# Side-chain choices for a nanobody against a barstar domain protein

The target was a barstar (barnase inhibitor) domain-containing protein.

Target sequence: MTELVVTLDLDGVKDKAGLMDRCAETLELPDWFGRNWDALADSLADPSVWPAEAADGLLVVVRNWQPYAKARPEEWEIAQEVFSAAVDRAPSLTVMLALGGSS

Starting nanobody: QVQLQESGGGLVQAGGSLRLSCAASGRTSSNYAMGWYRQAPGKEREFVATINRINLPMYADSVKGRFTISRDNAKNTVYLQMNSLKPEDTAVYYCAAFEDPSSSPYWERAEEYDYWGQGTQVTVSS

The predicted pose of the binder on its target:
């Protein structure tokens, strides 16, 4: 079975609003997406809102997260908790952080 | 203080698999990020994989897709499942732990890690 791999690229993300925009773009979330932590957690854990190609599973690779994590450490902690909680709720979801060694 | 003990190293033919274990003892909690580094003779120590305190993994590009890091919190043990091994994977593998990410978010950097194991040899023959 082949999962869909999507890249959540946080390059240029400076705050929660930017993160929500990038998540909505990456996951193709509908216009009614609430753009808050609870809404993000629910969307990540709900296969019915994922792209259709993710029927056999979804892998989210989070790239370029280090500048955002440094600029907004409290928001980044919440984001990671949201990712982890969603993985616990949705067995077909995997989230991994990409190595940040690019300069 | 935290003490780390690696096991599971050995000799394996190319294409084979090994599973490394790292048991943590002493002052142990779920607040540690734990990971694996390796060092081949004549080379600098290289980041392999880490799993943070809330179970999000990170891998070096050279091992992504072949290695899987996991954690058993009940045993305070981290595992590295190594599949499709290549001679280039030959190295001493070190377990490392890093208490709370109050430091830099660049967890691939060895200097961020507070505790290190003694290492276990992995040799992949062609």
């Amino acid at each position: 079975m082949t999962e869909l791999v999507v890249t959540l690229d946080l390059d240029g993300v400076k705050d929660k609003a930017g993160l929500m925009d990038r998540c909505a773009e990456t996951l193709e979330l509908p216009d009614w997406f609430g753009r808050n932590w609870d809404a993000l957690a629910d969307s990540l854990a709900d296969p019915s809102v994922w792209p259709a190609e993710a029927a056999d599973g979804l892998l989210v690779v989070v790239r370029n997260w280090q500048p955002y994590a440094k600029a907004r450490p409290e928001e980044w902690e919440i984001a990671q908790e949201v990712f982890s909680a969603a993985v616990d709720r949705a067995p077909s979801l995997t989230v991994m952080l990409a190595l940040g060694g690019s300069s | 203080q935290v003490q780390l003990q690696e096991s599971g190293g050995g000799l394996v033919q190319a294409g084979g698999s090994l599973r490394l274990s790292c048991a943590a003892s002493g002052r142990t909690s779920s607040n540690y990020a734990m990971g694996w580094y390796r060092q081949a003779p004549g080379k600098e120590r290289e980041f392999v994989a880490t799993i943070n305190r809330i179970n999000l993994p990170m891998y070096a590009d050279s091992v992504k897709g072949r290695f899987t890091i996991s954690r058993d919190n009940a045993k305070n043990t981290v595992y590295l499942q190594m599949n499709s091994l290549k001679p280039e994977d030959t190295a001493v593998y070190y377990c490392a732990a890093f208490e709370d990410p109050s430091s830099s978010p660049y967890w691939e950097r060895a200097e961020e890690y507070d505790y290190w194991g003694q290492g276990t040899q992995v040799t992949v023959s062609s």

All structures and binding outcomes described here were computed, and none was measured.

## CDR2 and the target strand

The first step, L56W (numbering runs sequentially along each chain), lowered predicted affinity. The binder's Leu56 had rested against target Gln80 and Phe83 on a helix, and Val95 and Leu97 on a strand. Tryptophan gave no reliable pose, perhaps because its rings were too bulky for that space. The starting design remained the incumbent, the best so far.

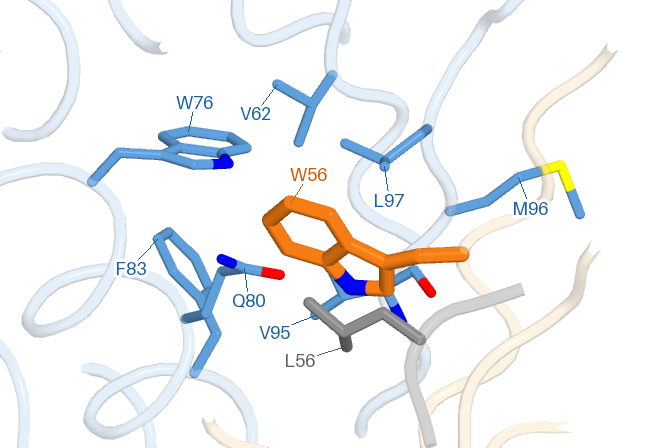
L56W near target Gln80, Phe83, Val95 and Leu97, with the old side chain gray, the new one orange and target residues blue. Here and below, any dashes link polar atoms that lie close in one sampled model; the description keeps to bonds found in a majority of the models.

Predicted affinity also fell with P57Y. The binder's Pro57 had touched target Met96 and shared a backbone hydrogen bond with target Leu97. The variant could not be placed with confidence, so its contacts were unknown, but proline's ring may have helped shape the backbone for that bond.

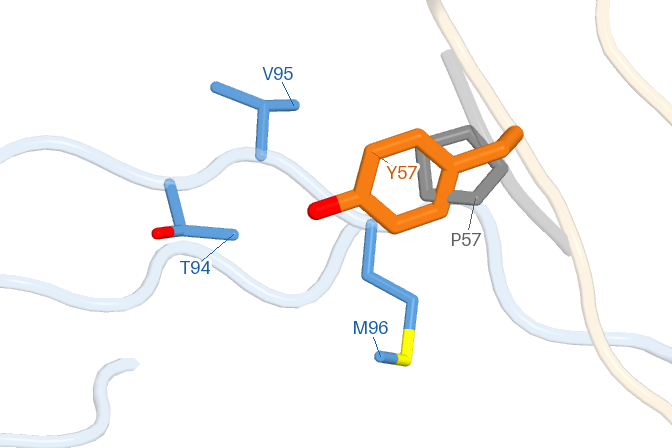
P57Y beside target Thr94, Val95 and Met96.

## CDR3 and the target helices

S102L raised predicted affinity and became the incumbent. Serine had made no lasting contact, whereas leucine lay against target Glu77 and Gln80, with a backbone hydrogen bond to the latter. Even polar side chains have hydrocarbon stems that a leucine can cover. Binder Ile54 also gained packing against target Ser84, and binder Ser103 against target Pro73 and Glu77. These gains apparently outweighed two losses: the salt bridge from binder Arg53 to target Glu77, and the contact of binder Leu56 with target Leu97.

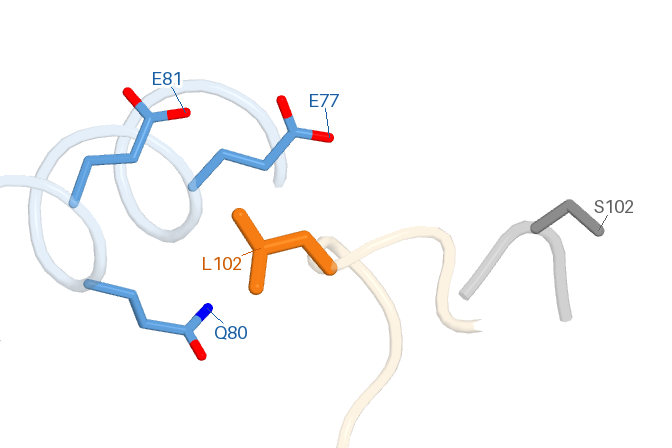
S102L near target Glu77, Gln80 and Glu81, with the old binder laid onto the new pose.

When W107P and E108L were combined, predicted affinity fell, and the pair was dropped. Neither tryptophan nor proline at 107 held a steady contact here, and both residues at 108 met target Leu99. Binder Arg53 regained its salt bridge to target Glu77, while binder Ser103 lost touch with that residue. These changes did not clearly explain the decline or single out either mutation.

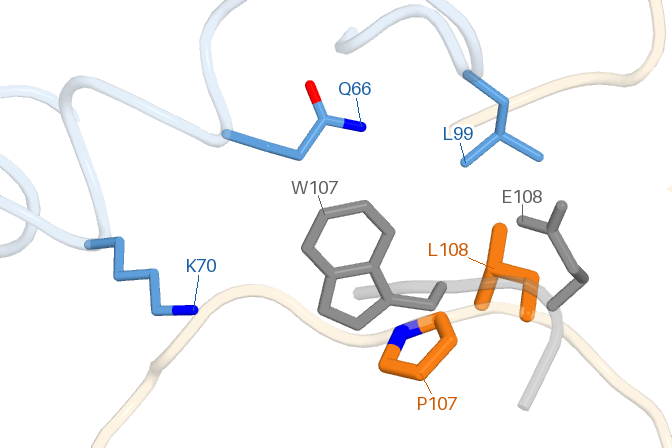
W107P and E108L with target Gln66, Lys70 and Leu99.

The next step paired P101R with W107P, and predicted affinity rose. Binder Pro107 now sat against target Trp65, where tryptophan had held no steady contact in the incumbent. Binder Pro101 had only grazed target Glu77, Arg101 found no lasting partner, and binder Ser103 lost its contacts with target Pro73 and Glu77. Proline often packs well on aromatic rings, a plausible source of the gain, but the two mutations' effects could not be separated. Both were carried forward.

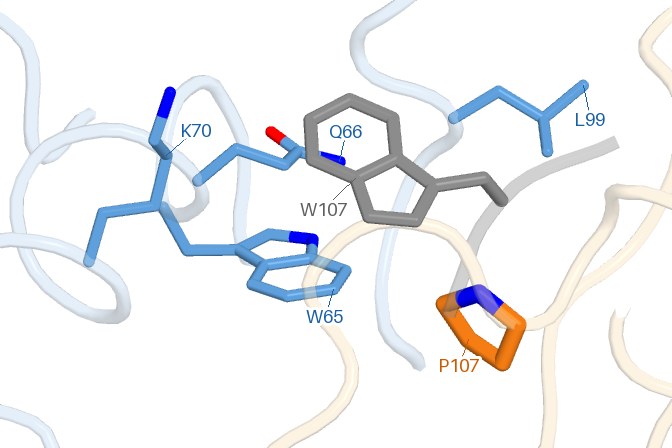
W107P among target Trp65, Gln66, Lys70 and Leu99.

P107T sent predicted affinity sharply down. Threonine failed to keep proline's contact with target Trp65, suggesting that the ring mattered for its packing, its restraint of the loop, or both.

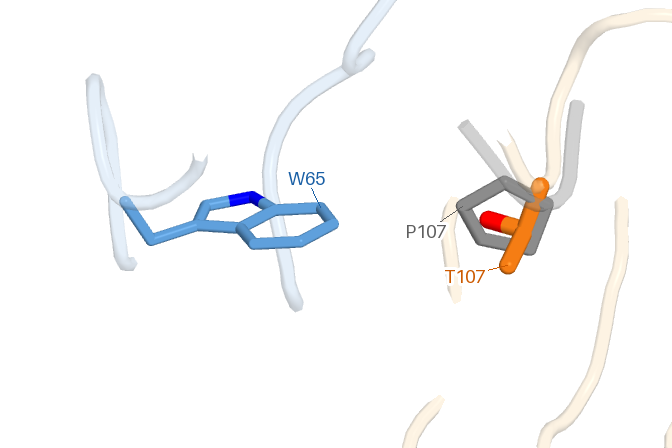
P107T beside target Trp65.

A large fall in predicted affinity followed L102F. Leucine had fitted against target Glu77 and Gln80, but phenylalanine yielded no trustworthy pose. Hydrophobicity alone seemed insufficient, and a broad, rigid ring may have suited this helix surface poorly.

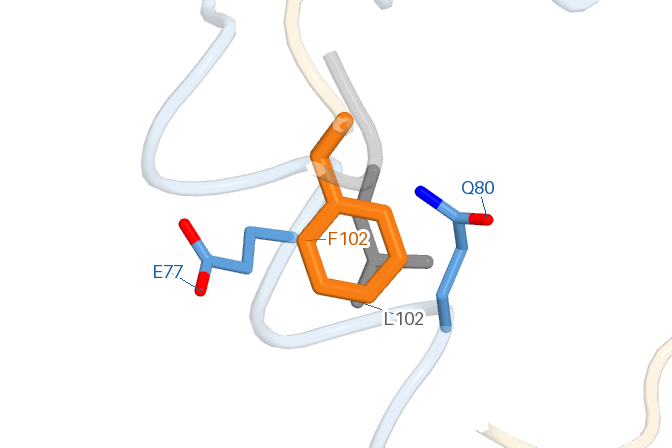
L102F beside target Glu77 and Gln80.

## CDR2 and its CDR3 neighbours around target Glu77, Trp65 and Leu97

With R53N, predicted affinity dropped steeply. In the incumbent, binder Arg53 only brushed target Glu77, and asparagine made no steady contact. So small a change hardly explained the result, although removing a positive charge could have cost longer-range attraction to the acidic helix.

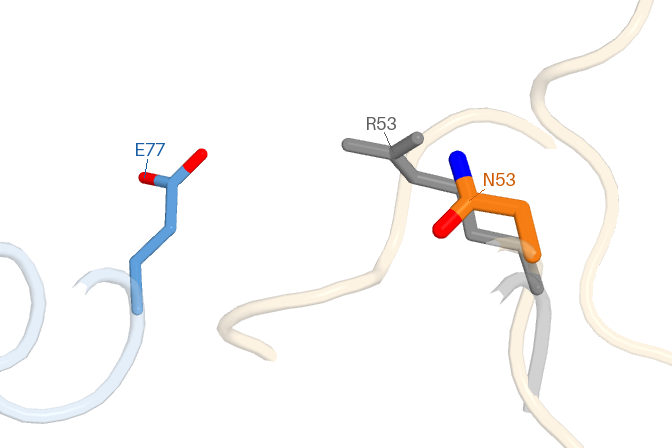
R53N near target Glu77.

M58F greatly reduced predicted affinity. Phenylalanine touched target Trp65, Leu97 and Leu99, just as methionine had, so the contacts alone offered no explanation. Methionine's flexible, unbranched chain may have followed this nonpolar surface more closely than a flat ring could.

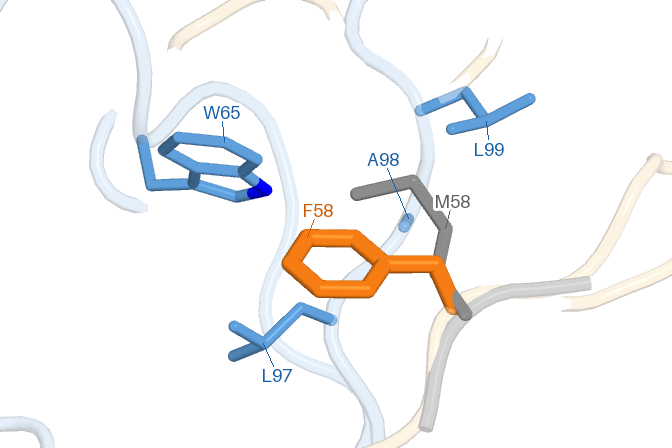
M58F among target Trp65, Leu97, Ala98 and Leu99.

Together, M58Y and P105Y caused a large fall in predicted affinity. Binder Tyr58 retained methionine's partners. Binder Pro105 had rested on target Gln66 and Lys70, whereas its replacement merely skimmed target Trp65 and Gln66. Poorer packing at 105 and a ring at 58 could each have contributed.

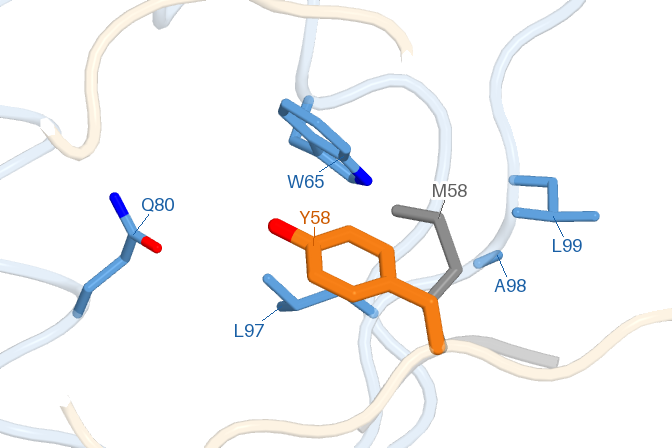
M58Y with target Trp65, Gln80, Leu97 and Leu99.

Predicted affinity fell again when M58Y came with E108D. Tyrosine still met target Trp65, Leu97 and Leu99, the shorter aspartate kept glutamate's contact with target Leu99, and binder Pro107 reached that leucine too. The contacts left the decline unexplained, and neither mutation was tested alone.

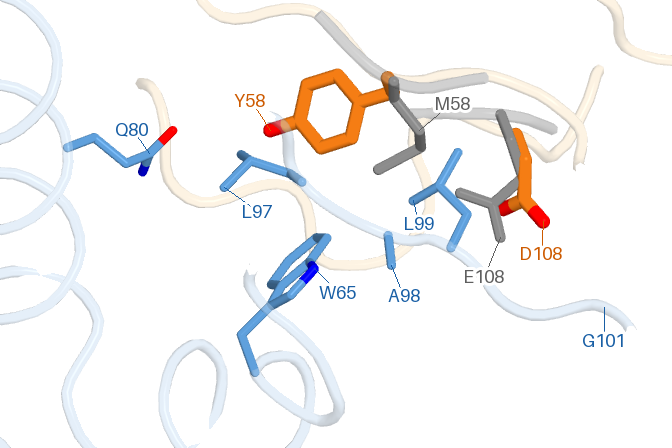
M58Y and E108D near target Trp65, Leu97, Leu99 and Gly101.

Combining P57F with M58F lowered predicted affinity substantially. Binder Phe57 preserved the backbone hydrogen bond with target Leu97 but lost proline's packing against target Met96. Position 58 kept its partners, and binder Pro107 added target Leu99. Because M58F alone had already been very costly, the share due to P57F was unclear.

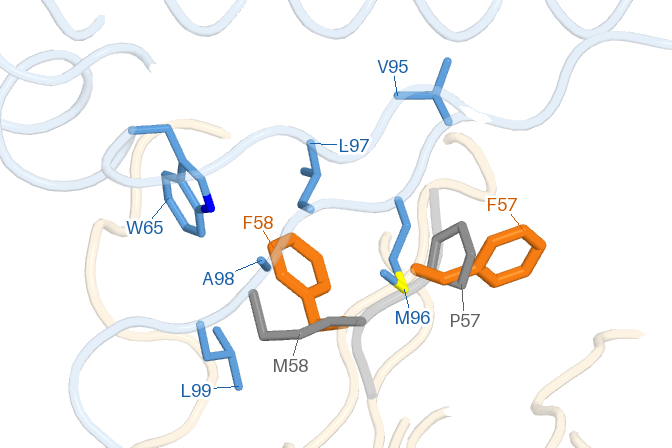
P57F and M58F beside target Trp65, Met96, Leu97 and Leu99.

After P57D, predicted affinity fell far below the incumbent's, and no dependable pose emerged. Aspartate would put a charge where proline had met the nonpolar target Met96. Like tyrosine and phenylalanine, it also lacked proline's backbone constraint, a possible common thread at this position.

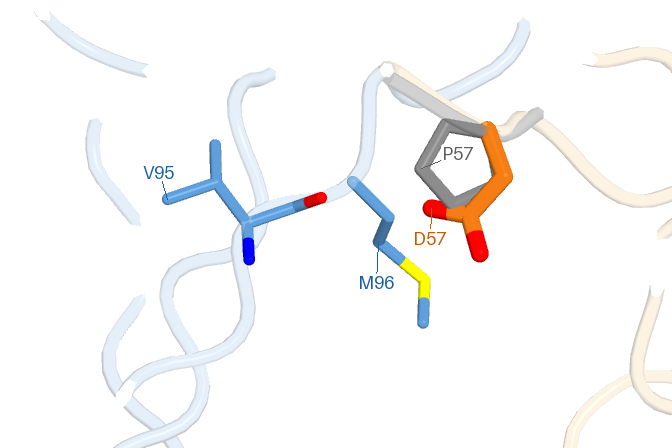
P57D near target Val95 and Met96, with the variant laid onto the earlier design's pose.

## CDR3 along target Leu99 and the Trp65 helix

On its own, E108L brought a steep fall in predicted affinity. Glutamate had leaned on target Leu99, while leucine held no steady contact, although binder Ser103 regained target Pro73. Glutamate may have offered both a stem for packing and a charged tip that favored the loop's position. A nonpolar neighbour did not guarantee that a nonpolar replacement would help.

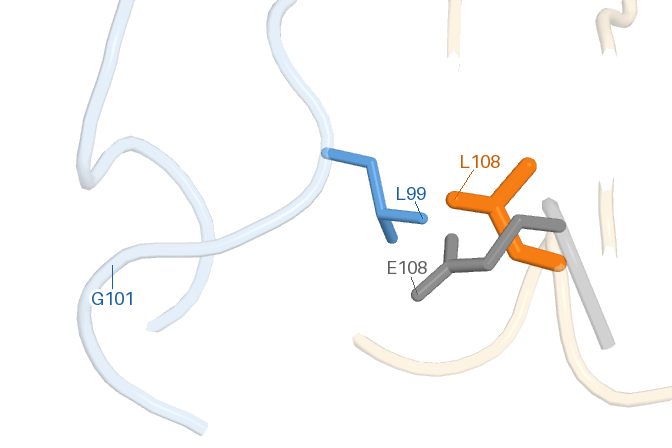
E108L near target Leu99 and Gly101.

Predicted affinity went down with P107L. Leucine maintained proline's contact with target Trp65, and binder Met58 added target Ala98, so lost contacts were not the explanation. The fall was smaller than with threonine, consistent with nonpolar packing providing part of proline's benefit and rigidity providing more.

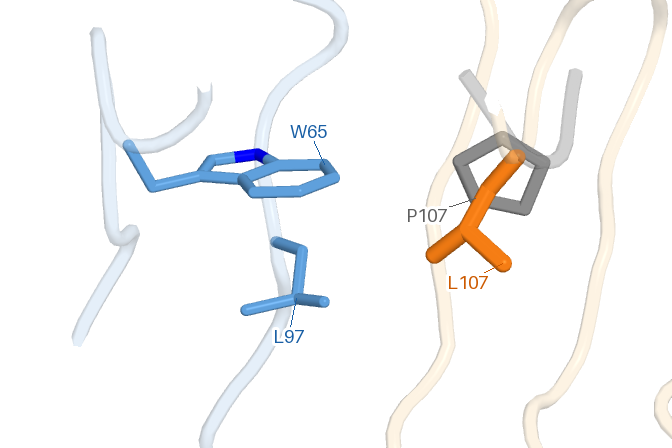
P107L beside target Trp65 and Leu97.

With P105L, predicted affinity rose, and the variant became the incumbent. Leucine kept proline's contacts with target Gln66 and Lys70 and also reached Ala69 on the same helix, while binder Met58 picked up target Ala98. The longer aliphatic side chain probably covered the helix more fully, a fit that tyrosine had not achieved in its paired step.

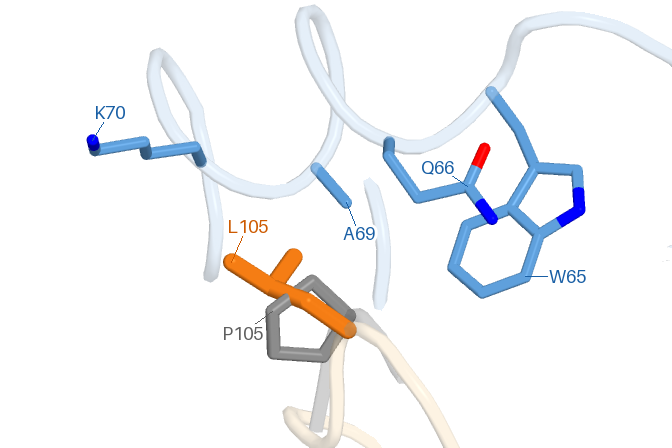
P105L with target Trp65, Gln66, Ala69 and Lys70.

Repeated on this incumbent, M58F again cut predicted affinity sharply. Phenylalanine held on to target Trp65 and Leu97 but gave up Ala98 and Leu99. Binder Leu105 also lost target Gln66, and binder Pro107 lost target Trp65, suggesting that a ring in CDR2 could disturb the packing of CDR3.

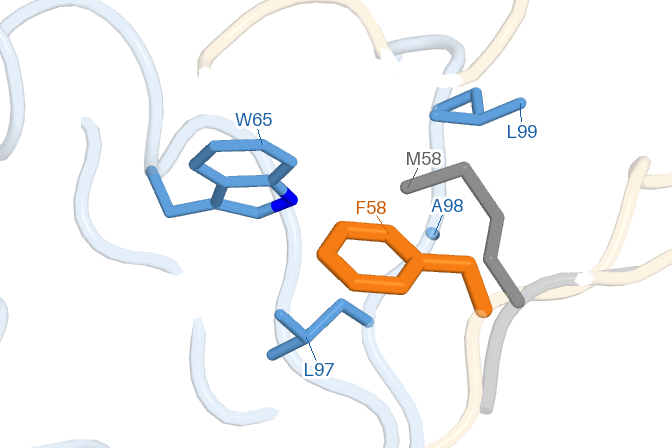
M58F among target Trp65, Leu97, Ala98 and Leu99.

## The whole interface

The best design carried P101R, S102L, P105L and W107P. Its predicted affinity was far above the start's, and its interface was modelled with confidence.

Final nanobody: QVQLQESGGGLVQAGGSLRLSCAASGRTSSNYAMGWYRQAPGKEREFVATINRINLPMYADSVKGRFTISRDNAKNTVYLQMNSLKPEDTAVYYCAAFEDRLSSLYPERAEEYDYWGQGTQVTVSS

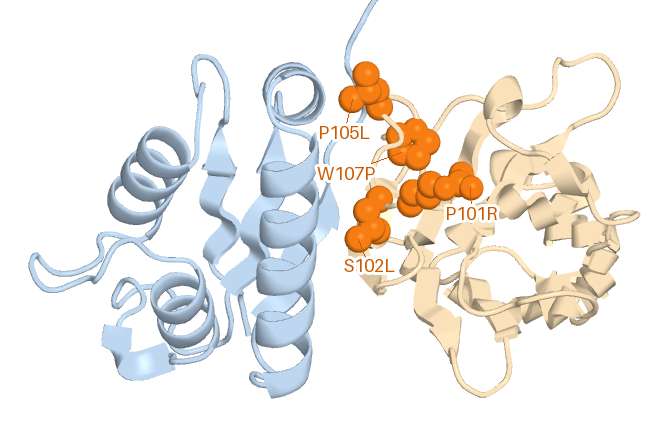
The final complex, with the target pale blue, the binder pale orange and side chains that differ from the start as orange spheres.

In CDR2, the predictions favored an aliphatic Leu56 between the target's helix and strand, Pro57 with its backbone bonded to target Leu97, and a flexible Met58 across target Trp65 and Leu97 to Leu99. The binder's positive Arg53 was preferred to asparagine despite little direct contact. Binder Phe47, Asn52, Ile54, Tyr59 and Tyr106 also touched the target but were never varied.

In CDR3, the predictions favored leucines at 102 and 105 against the target helices, proline at 107 against target Trp65, and glutamate at 108 beside target Leu99. They argued against replacing binder Pro57, Pro107 or Glu108, and against added aromatic bulk: every variant with a new aromatic ring at 56, 57, 58, 102 or 105, alone or in a pair, had lower predicted affinity.